Interviewer: The target is an N-acetyltransferase from Actinomycetes, possibly a single domain of it: MKWLHPEGFEADDDTARIDIDAVHGFLRTAYWSPNVPRDVVERSIAGSLNVAVYAPTGELVAFARAATDRATYAWIADVFVLPEHRGHGLGKFVMSSLLGHPDMQGLRRLMLATKDAHELYRQYGFTELPDLTTMMVIRHDPTTLYAE

The starting design is a 66-residue minibinder: MTLEEALAELRARARRMAEAAGRDDEEYPIYFDFKALDENGEEYDWVADFIVRNGRIVGVKVRKLQ

Folding the sequences together gives this model.
């Protein structure tokens, strides 16, 4: 499934089209996944619903991933726009494409974690958790998980 | 501009884009984000996907952003 943007960008859910090296190159420097191995990125993409945004010239410029069974729950992860392509509304475009995807409808719960993009996600109806006592987590520290 | 007025303008633009794109191999949305007034005269951000098939608009999906 493809979405056409008026400035000539294209969003595409075709996982086979994704430039794994481009996504890995960003994610290995991201604050939530420093030093993430390429094979971890590749396996995560293979197991997920993905939307990538492509420039008119064909390169991947933005990305978003939903870890989901496409029936009950989704975890939104690895949302980014490459720095040189910011200022064109592509964060909103990739999120609108992902959340508007047919397989993202009717889910019981959509979840994500963010350090600094709360306003973007709030526009789509995400809120801080109302009751922290009903949610539990095992967290591995992302700053050390892939060390070495 | 009201949502209805904005959608009318964007529909005309989407039609021109669909003709220029020449994509006959699948159904696809043309995406816009824009500001418009709701039924109460309050301004919001919106997203519209104009669904294109065989160079023709066959539907629209509209979402209000909060």
């Amino acid at each position: 499934m493809k979405w056409l943007h008026p400035e000539g960008f294209e969003a595409d859910d075709d996982t086979a089209r994704i430039d794994i090296d481009a996504v890995h190159g960003f994610l290995r420097t991201a604050y939530w996944s420093p030093n993430v191995p390429r094979d971890v990125v590749e396996r995560s993409i293979a197991g997920s619903l993905n939307v990538a945004v492509y420039a008119p010239t064909g390169e991947l410029v933005a990305f978003a991933r939903a870890a989901t069974d496409r029936a009950t729950y989704a975890w939104i992860a690895d949302v980014f726009v490459l720095p040189e392509h910011r200022g064109h509304g592509l964060g909103k475009f990739v999120m609108s494409s992902l959340l508007g995807h047919p397989d993202m409808q009717g889910l019981r719960r959509l979840m994500l974690a963010t350090k600094d993009a709360h306003e973007l996600y709030r526009q789509y109806g995400f809120t801080e958790l109302p009751d922290l006592t009903t949610m539990m987590v095992i967290r591995h520290d992302p700053t050390t998980l892939y060390a070495e | 501009m009201t949502l209805e007025e904005a959608l009318a303008e964007l529909r005309a633009r989407a039609r021109r884009m669909a003709e220029a794109a020449g994509r006959d191999d699948e159904e696809y949305p043309i995406y816009f984000d824009f500001k418009a007034l709701d039924e109460n005269g309050e301004e919001y951000d919106w997203v519209a996907d104009f669904i294109v098939r065989n160079g023709r608009i066959v539907g629209v999906k509209v979402r209000k952003l909060q």

How does it sit on the target?

Designer: Its first strand pairs with the target's N-terminal strand, with binder Pro29 and Tyr31 making backbone hydrogen bonds to target Leu4. Pro29 also lies against target Met1, Lys2 and Trp3, and Tyr31 against target His5, Phe93 and Ser96. Binder Ile30 covers target Leu4, binder Phe32 covers target Pro6, and Met17, in the binder's first helix, touches both. Binder Arg23 forms a salt bridge with target Glu10.

Over the target's helices, binder Asp33 meets Lys92 and binder Val47 meets Ser96. In the binder's tail, Leu65 nestles among target Lys92, Gln123 and Tyr124, and Gln66 makes a backbone hydrogen bond with target Gln123. All the structures and binding effects discussed here are predicted, not measured.

Interviewer: Call the best design so far the template, with each variant built on it. What does the swap E26Q do?

Designer: It is predicted to be harmful, so Glu26 stays. This binder loop position has no lasting contact with the target as glutamate or as glutamine. The swap removes a negative charge, but the contacts don't explain the result.

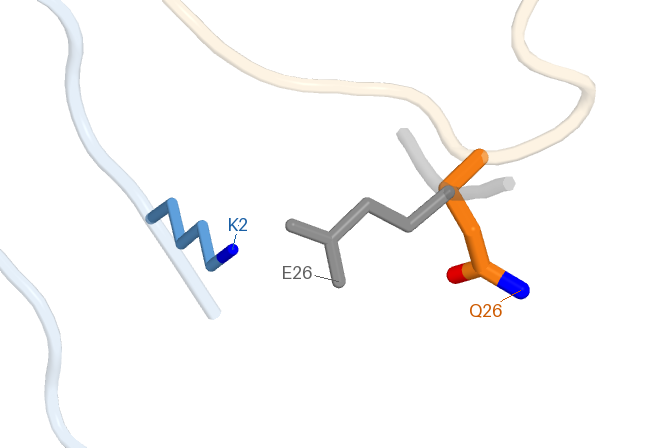
E26Q near target Lys2, with the old side chain in gray, the new one in orange and the target residue in blue. Each close-up shows one of several predicted models, with close polar atoms joined by dashes; some don't hold up in repeat predictions, and the text doesn't count them.

Interviewer: What about R23Q with V47K?

Designer: Predicted binding is far weaker, and the variant has no reliable placement on the target. Glutamine lacks the charge for the binder loop's salt bridge to target Glu10, while lysine puts a long, charged chain where the second strand's compact valine meets target Ser96. Either could be responsible, and neither is kept.

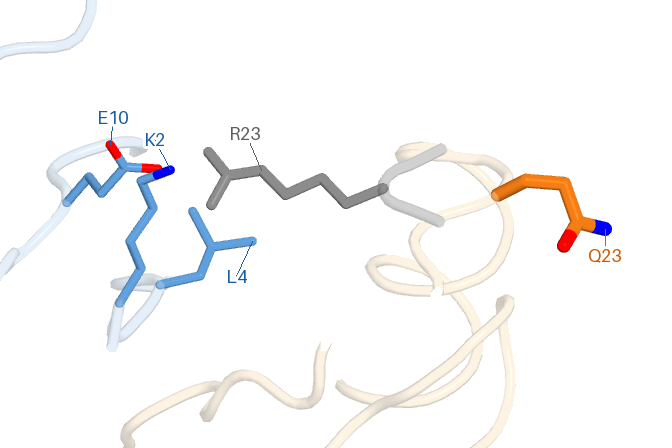
R23Q with target Lys2, Leu4 and Glu10, the variant overlaid on the earlier design's pose.

Interviewer: And R13V together with L65S?

Designer: That is a much poorer predicted binder, with an uncertain bound arrangement. Arg13, in the binder's first helix, only grazes target Pro6, whereas binder Leu65 sits against target Lys92, Gln123 and Tyr124. Trading that leucine for a small polar serine seems the likelier cause, though the pair doesn't separate the two.

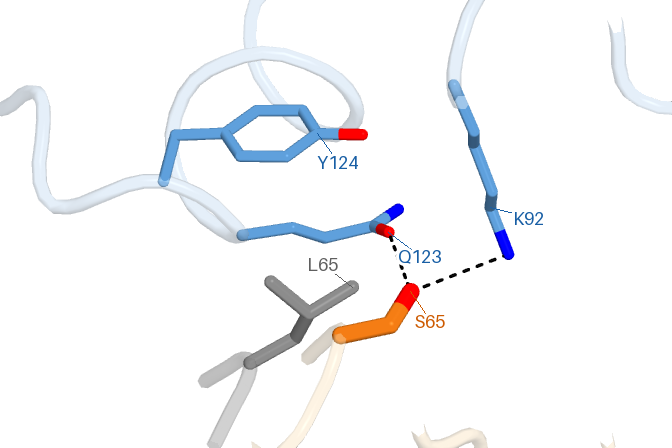
L65S with target Lys92, Gln123 and Tyr124.

Interviewer: How does D49F fare?

Designer: Predicted affinity increases greatly, and this variant becomes the template. Asp49, on the binder's second strand, hardly reaches target Trp3, but phenylalanine rests against both Trp3 and target Ser96. An aromatic ring probably suits this spot because it covers the tryptophan's nonpolar surface without the cost of taking a charged group out of water.

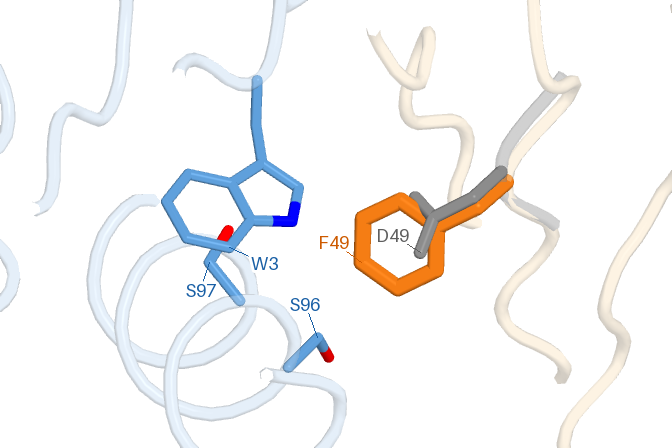
D49F with target Trp3, Ser96 and Ser97.

Interviewer: With Phe49 in place, what comes of R23Y and V47Y?

Designer: Predicted affinity is far lower, so the template stands. Binder Tyr23 only brushes target Glu10, where arginine forms a salt bridge. Binder Tyr47 reaches target Tyr124 as well as Ser96, but elsewhere binder Met17, Arg63 and Leu65 lose contact with target Leu4, Tyr124 and Lys92, respectively. The large ring may be displacing its neighbours.

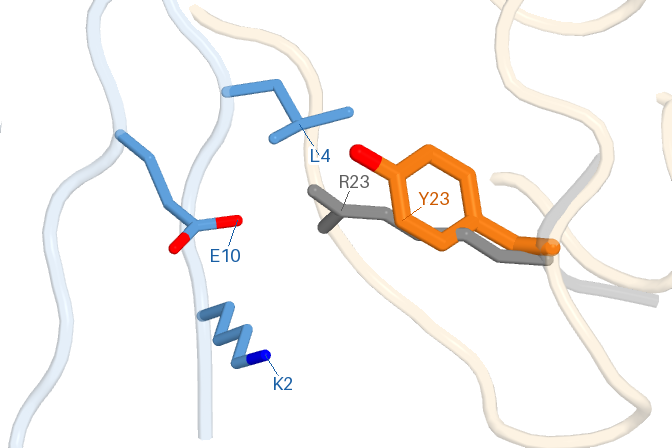
R23Y with target Lys2, Leu4 and Glu10.

Interviewer: What happens with V47T and R63L?

Designer: The pair is predicted to be harmful and is dropped. Threonine resembles valine in shape but is more polar, and it makes only glancing contact with target Ser96. Leu63, on the binder's third strand, still lies against target Tyr124. The looser fit at 47 or the loss of arginine's polar end at 63 could account for it.

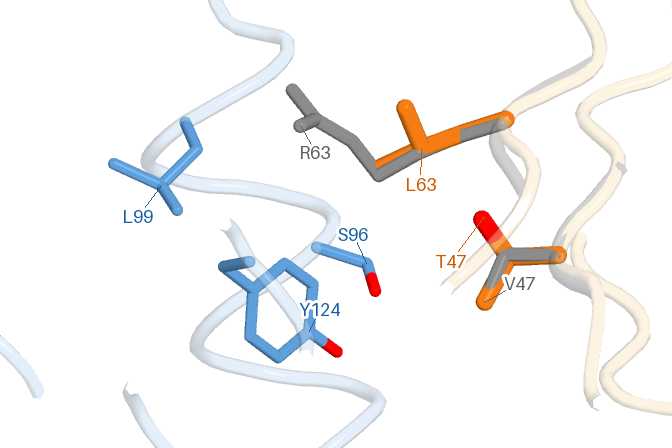
R63L and V47T with target Ser96, Leu99 and Tyr124.

Interviewer: And E27D?

Designer: It is predicted to be harmless, with affinity about the same, and the template keeps Glu27. Although it belongs to the binder's first strand, this position doesn't consistently touch the target with either side chain. Shortening it while keeping the charge plausibly changes little.

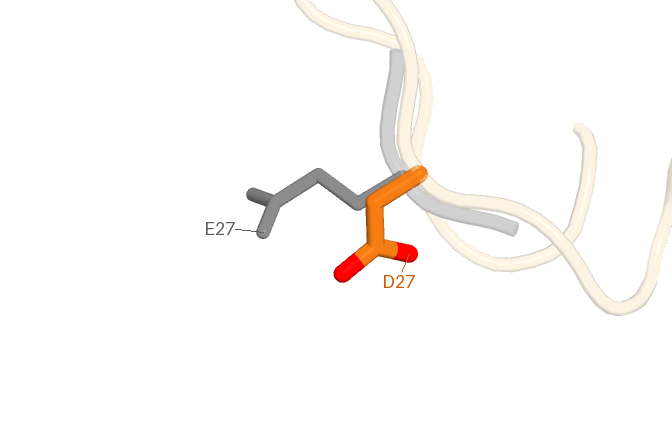
E27D, with no target residue near enough to be drawn.

Interviewer: What do M17I and F49V do together?

Designer: They make predicted binding much weaker, and no dependable complex emerges. In the template, binder Met17 spans target Leu4 and Pro6, and binder Phe49 spans target Trp3 and Ser96. Both replacements are shorter and branch close to the backbone, so they may fail to reach those surfaces.

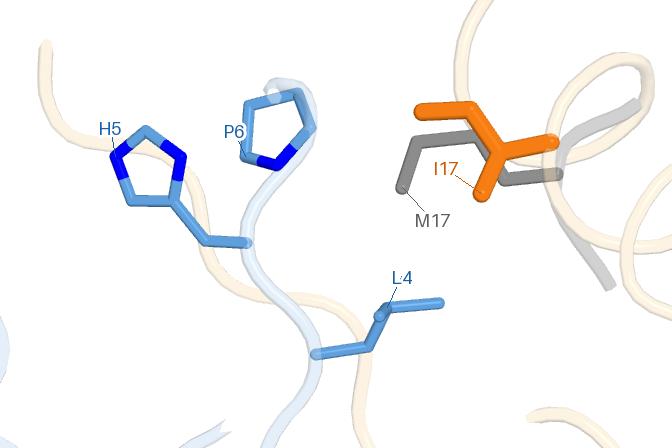
M17I with target Leu4, His5 and Pro6.

Interviewer: How about I30D with D45N?

Designer: Predicted affinity decreases sharply, and where the binder sits becomes unclear. Aspartate puts a charge where binder Ile30 covers the nonpolar target Leu4. Asp45, on the binder's second strand, only skims target Lys92 and Gln123, so I suspect I30D more, without being able to isolate it.

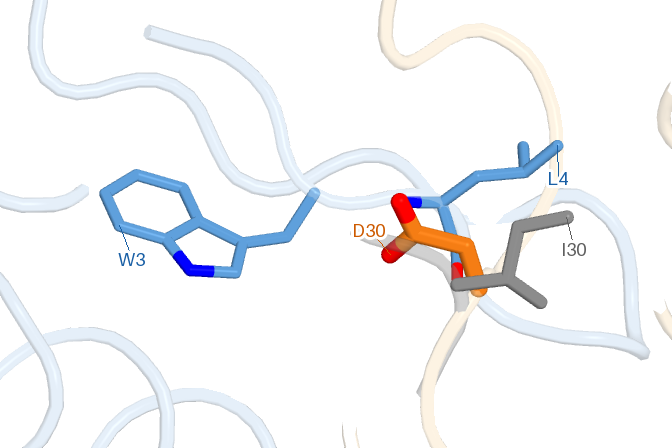
I30D with target Trp3 and Leu4, the variant superimposed on the earlier design's pose.

Interviewer: And Y31N with L65A?

Designer: This is a far poorer predicted binder, again without a trustworthy pose. Asparagine could in principle keep the backbone bond to target Leu4, but it has no ring to lay against target His5, Phe93 and Ser96. Alanine likewise offers little to target Lys92, Gln123 and Tyr124. The variant probably strips packing from both patches at once.

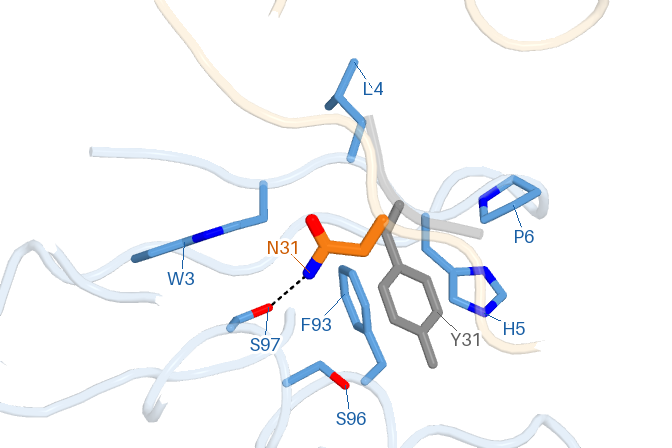
Y31N with target Trp3, Leu4, His5, Pro6, Phe93, Ser96 and Ser97.

Interviewer: What does L65Y do by itself?

Designer: Predicted affinity is lower, so Leu65 stays. Tyrosine keeps leucine's target neighbours and adds a hydrogen bond to target Ser96, while binder Asp33 regains a contact with target Lys92 that the current template lacks. However, binder Gln66 loses its backbone hydrogen bond to target Gln123. The bigger ring may shift the tail, costing more than the new contacts return.

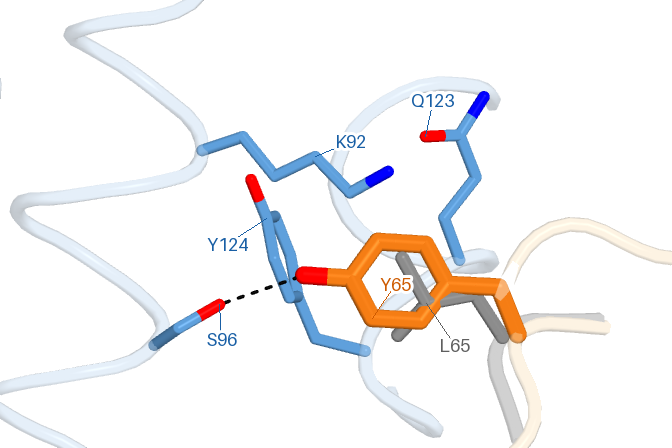
L65Y with target Lys92, Ser96, Gln123 and Tyr124.

Interviewer: What about M17Y and V47L?

Designer: Together they are predicted to be very harmful. Binder Tyr17 still covers target Leu4 and Pro6, but binder Leu47 only grazes target Ser96 and Tyr124. Binder Leu65 also loses target Lys92, and binder Arg23 comes near the like charge of target Lys2. Leu65 loses the same contact in the Tyr47 variant, which suggests that extra bulk at 47 unsettles the tail.

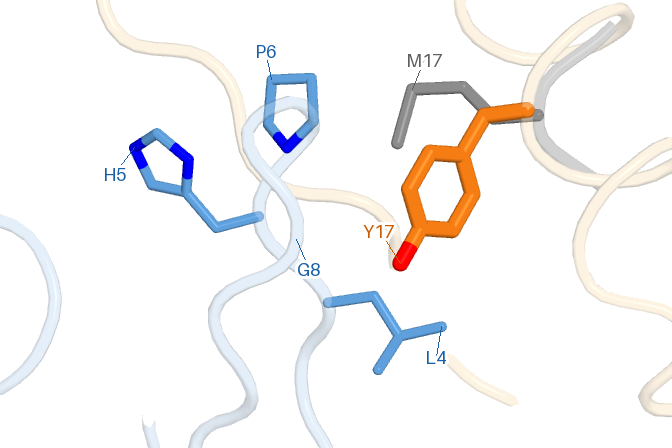
M17Y with target Leu4, His5, Pro6 and Gly8.

Interviewer: And I30Y paired with V47Q?

Designer: Predicted binding is far weaker, and the binder can't be placed with any certainty. Ile30 and Val47 are branched, nonpolar residues well suited to the binder's strands, resting on target Leu4 and Ser96, respectively. A bulky ring and a longer polar chain could each spoil that fit.

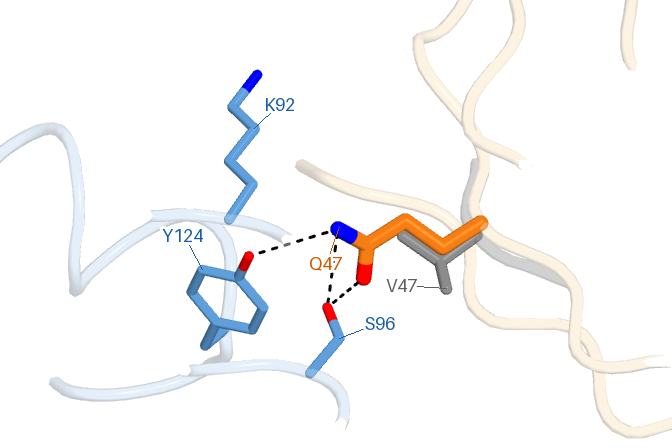
V47Q with target Lys92, Ser96 and Tyr124.

Interviewer: What does reversing a charge with R23E do?

Designer: Predicted affinity decreases, and Arg23 is retained. The salt bridge to target Glu10 disappears, and binder Glu23 finds no steady partner. Since this swap comes alone, it supports the idea that a positive charge facing Glu10 is useful.

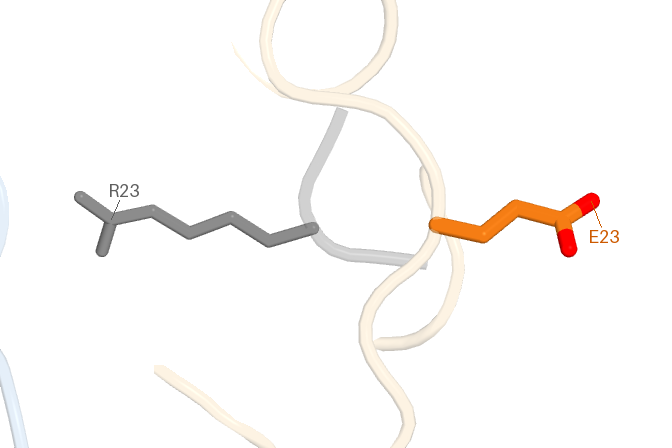
R23E, with the earlier binder overlaid on the new pose and no target residue near enough to be drawn.

Interviewer: How do R13E and I30V fare?

Designer: They give a poorer predicted binder, so the template is unchanged. Binder Glu13 loses arginine's faint touch on target Pro6, and binder Val30, one carbon smaller than isoleucine, scarcely reaches target Leu4. The cause could be the thinner packing, the charge reversal on the helix, or both.

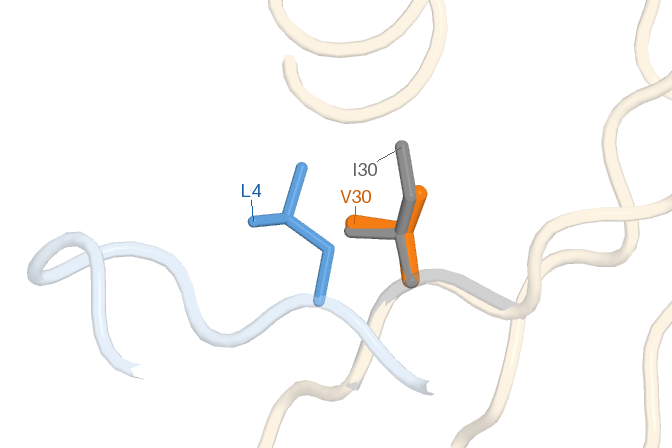
I30V with target Leu4.

Interviewer: What about M17G with F49Y?

Designer: Predicted binding is weaker, and neither swap is kept. Binder Tyr49 stays against target Trp3 and Ser96 and adds hydrogen bonds to the backbone of target Ser96 and Ser97, and to the Ser97 side chain. But binder Gly17 gives up target Leu4 and Pro6, binder Pro29 loses target Met1, and binder Tyr31 loses target Ser96. Glycine also tends to destabilize helices, so it may mask whatever the tyrosine does alone.

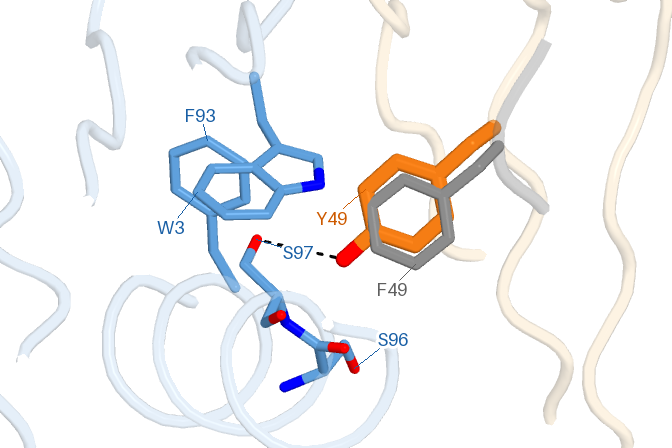
F49Y with target Trp3, Phe93, Ser96 and Ser97.

Interviewer: And P29I with I30V?

Designer: Predicted affinity is higher, and both swaps enter the template. Binder Ile29 keeps the contacts with target Met1 and Trp3 and the backbone bond to target Leu4, and adds a backbone hydrogen bond to target Lys2. Proline lacks a backbone NH, so replacing it plausibly extends the strand pairing. Binder Tyr28, Asp33 and Phe49 also gain contact with target Lys2, Lys92 and Gly100, respectively. Binder Val30 again only brushes target Leu4, which points toward P29I, though no variant tests it alone.

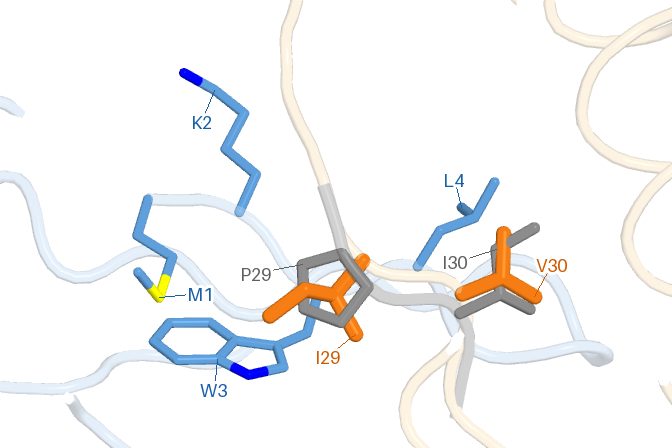
P29I and I30V with target Met1, Lys2, Trp3 and Leu4.

Interviewer: Which design comes out best overall?

Designer: The one carrying P29I, I30V and D49F, a far better predicted binder than the start, with a confidently modelled interface: MTLEEALAELRARARRMAEAAGRDDEEYIVYFDFKALDENGEEYDWVAFFIVRNGRIVGVKVRKLQ

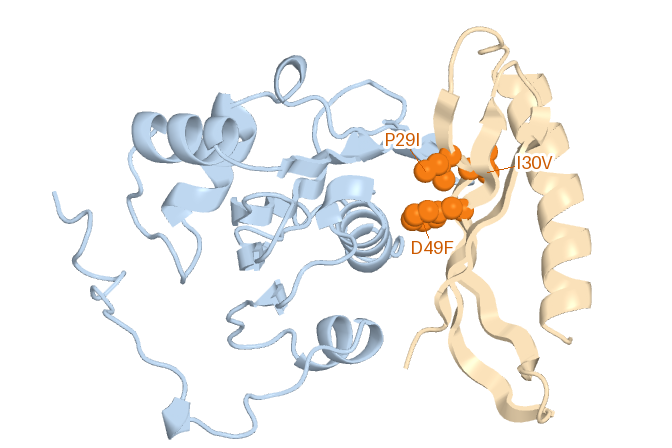
The whole final complex, with the target in pale blue, the binder in pale orange and the side chains changed by P29I, I30V and D49F as orange spheres.

Interviewer: So what does this target want from a binder?

Designer: The predictions favor a binder strand that pairs with target Lys2 and Leu4, with a nonpolar residue offering a backbone NH at 29 and the Tyr31 ring against target His5, Phe93 and Ser96. The clearest single gain is an aromatic ring at binder position 49, beside target Trp3 and Ser96. Target Leu4 and Pro6 take nonpolar cover from binder Met17, Tyr28 and Phe32, with isoleucine or valine at 30, and target Glu10 takes a positive charge at 23. Over the target's helices, the favored arrangement has a compact valine at binder position 47, Arg63 against target Tyr124 and hydrogen-bonded to its backbone, and a leucine at 65 that lets Gln66 bond to target Gln123.

They disfavor aspartate at binder position 49, glutamate at 23, tyrosine at 65 and, for unclear reasons, glutamine at 26. Paired swaps also argue, less directly, against bulky or polar residues at 47, a charge or large ring at 30, and shrinking 17, 31, 49 or 65. Added hydrogen bonds don't ensure stronger predicted binding when existing contacts are lost along the way.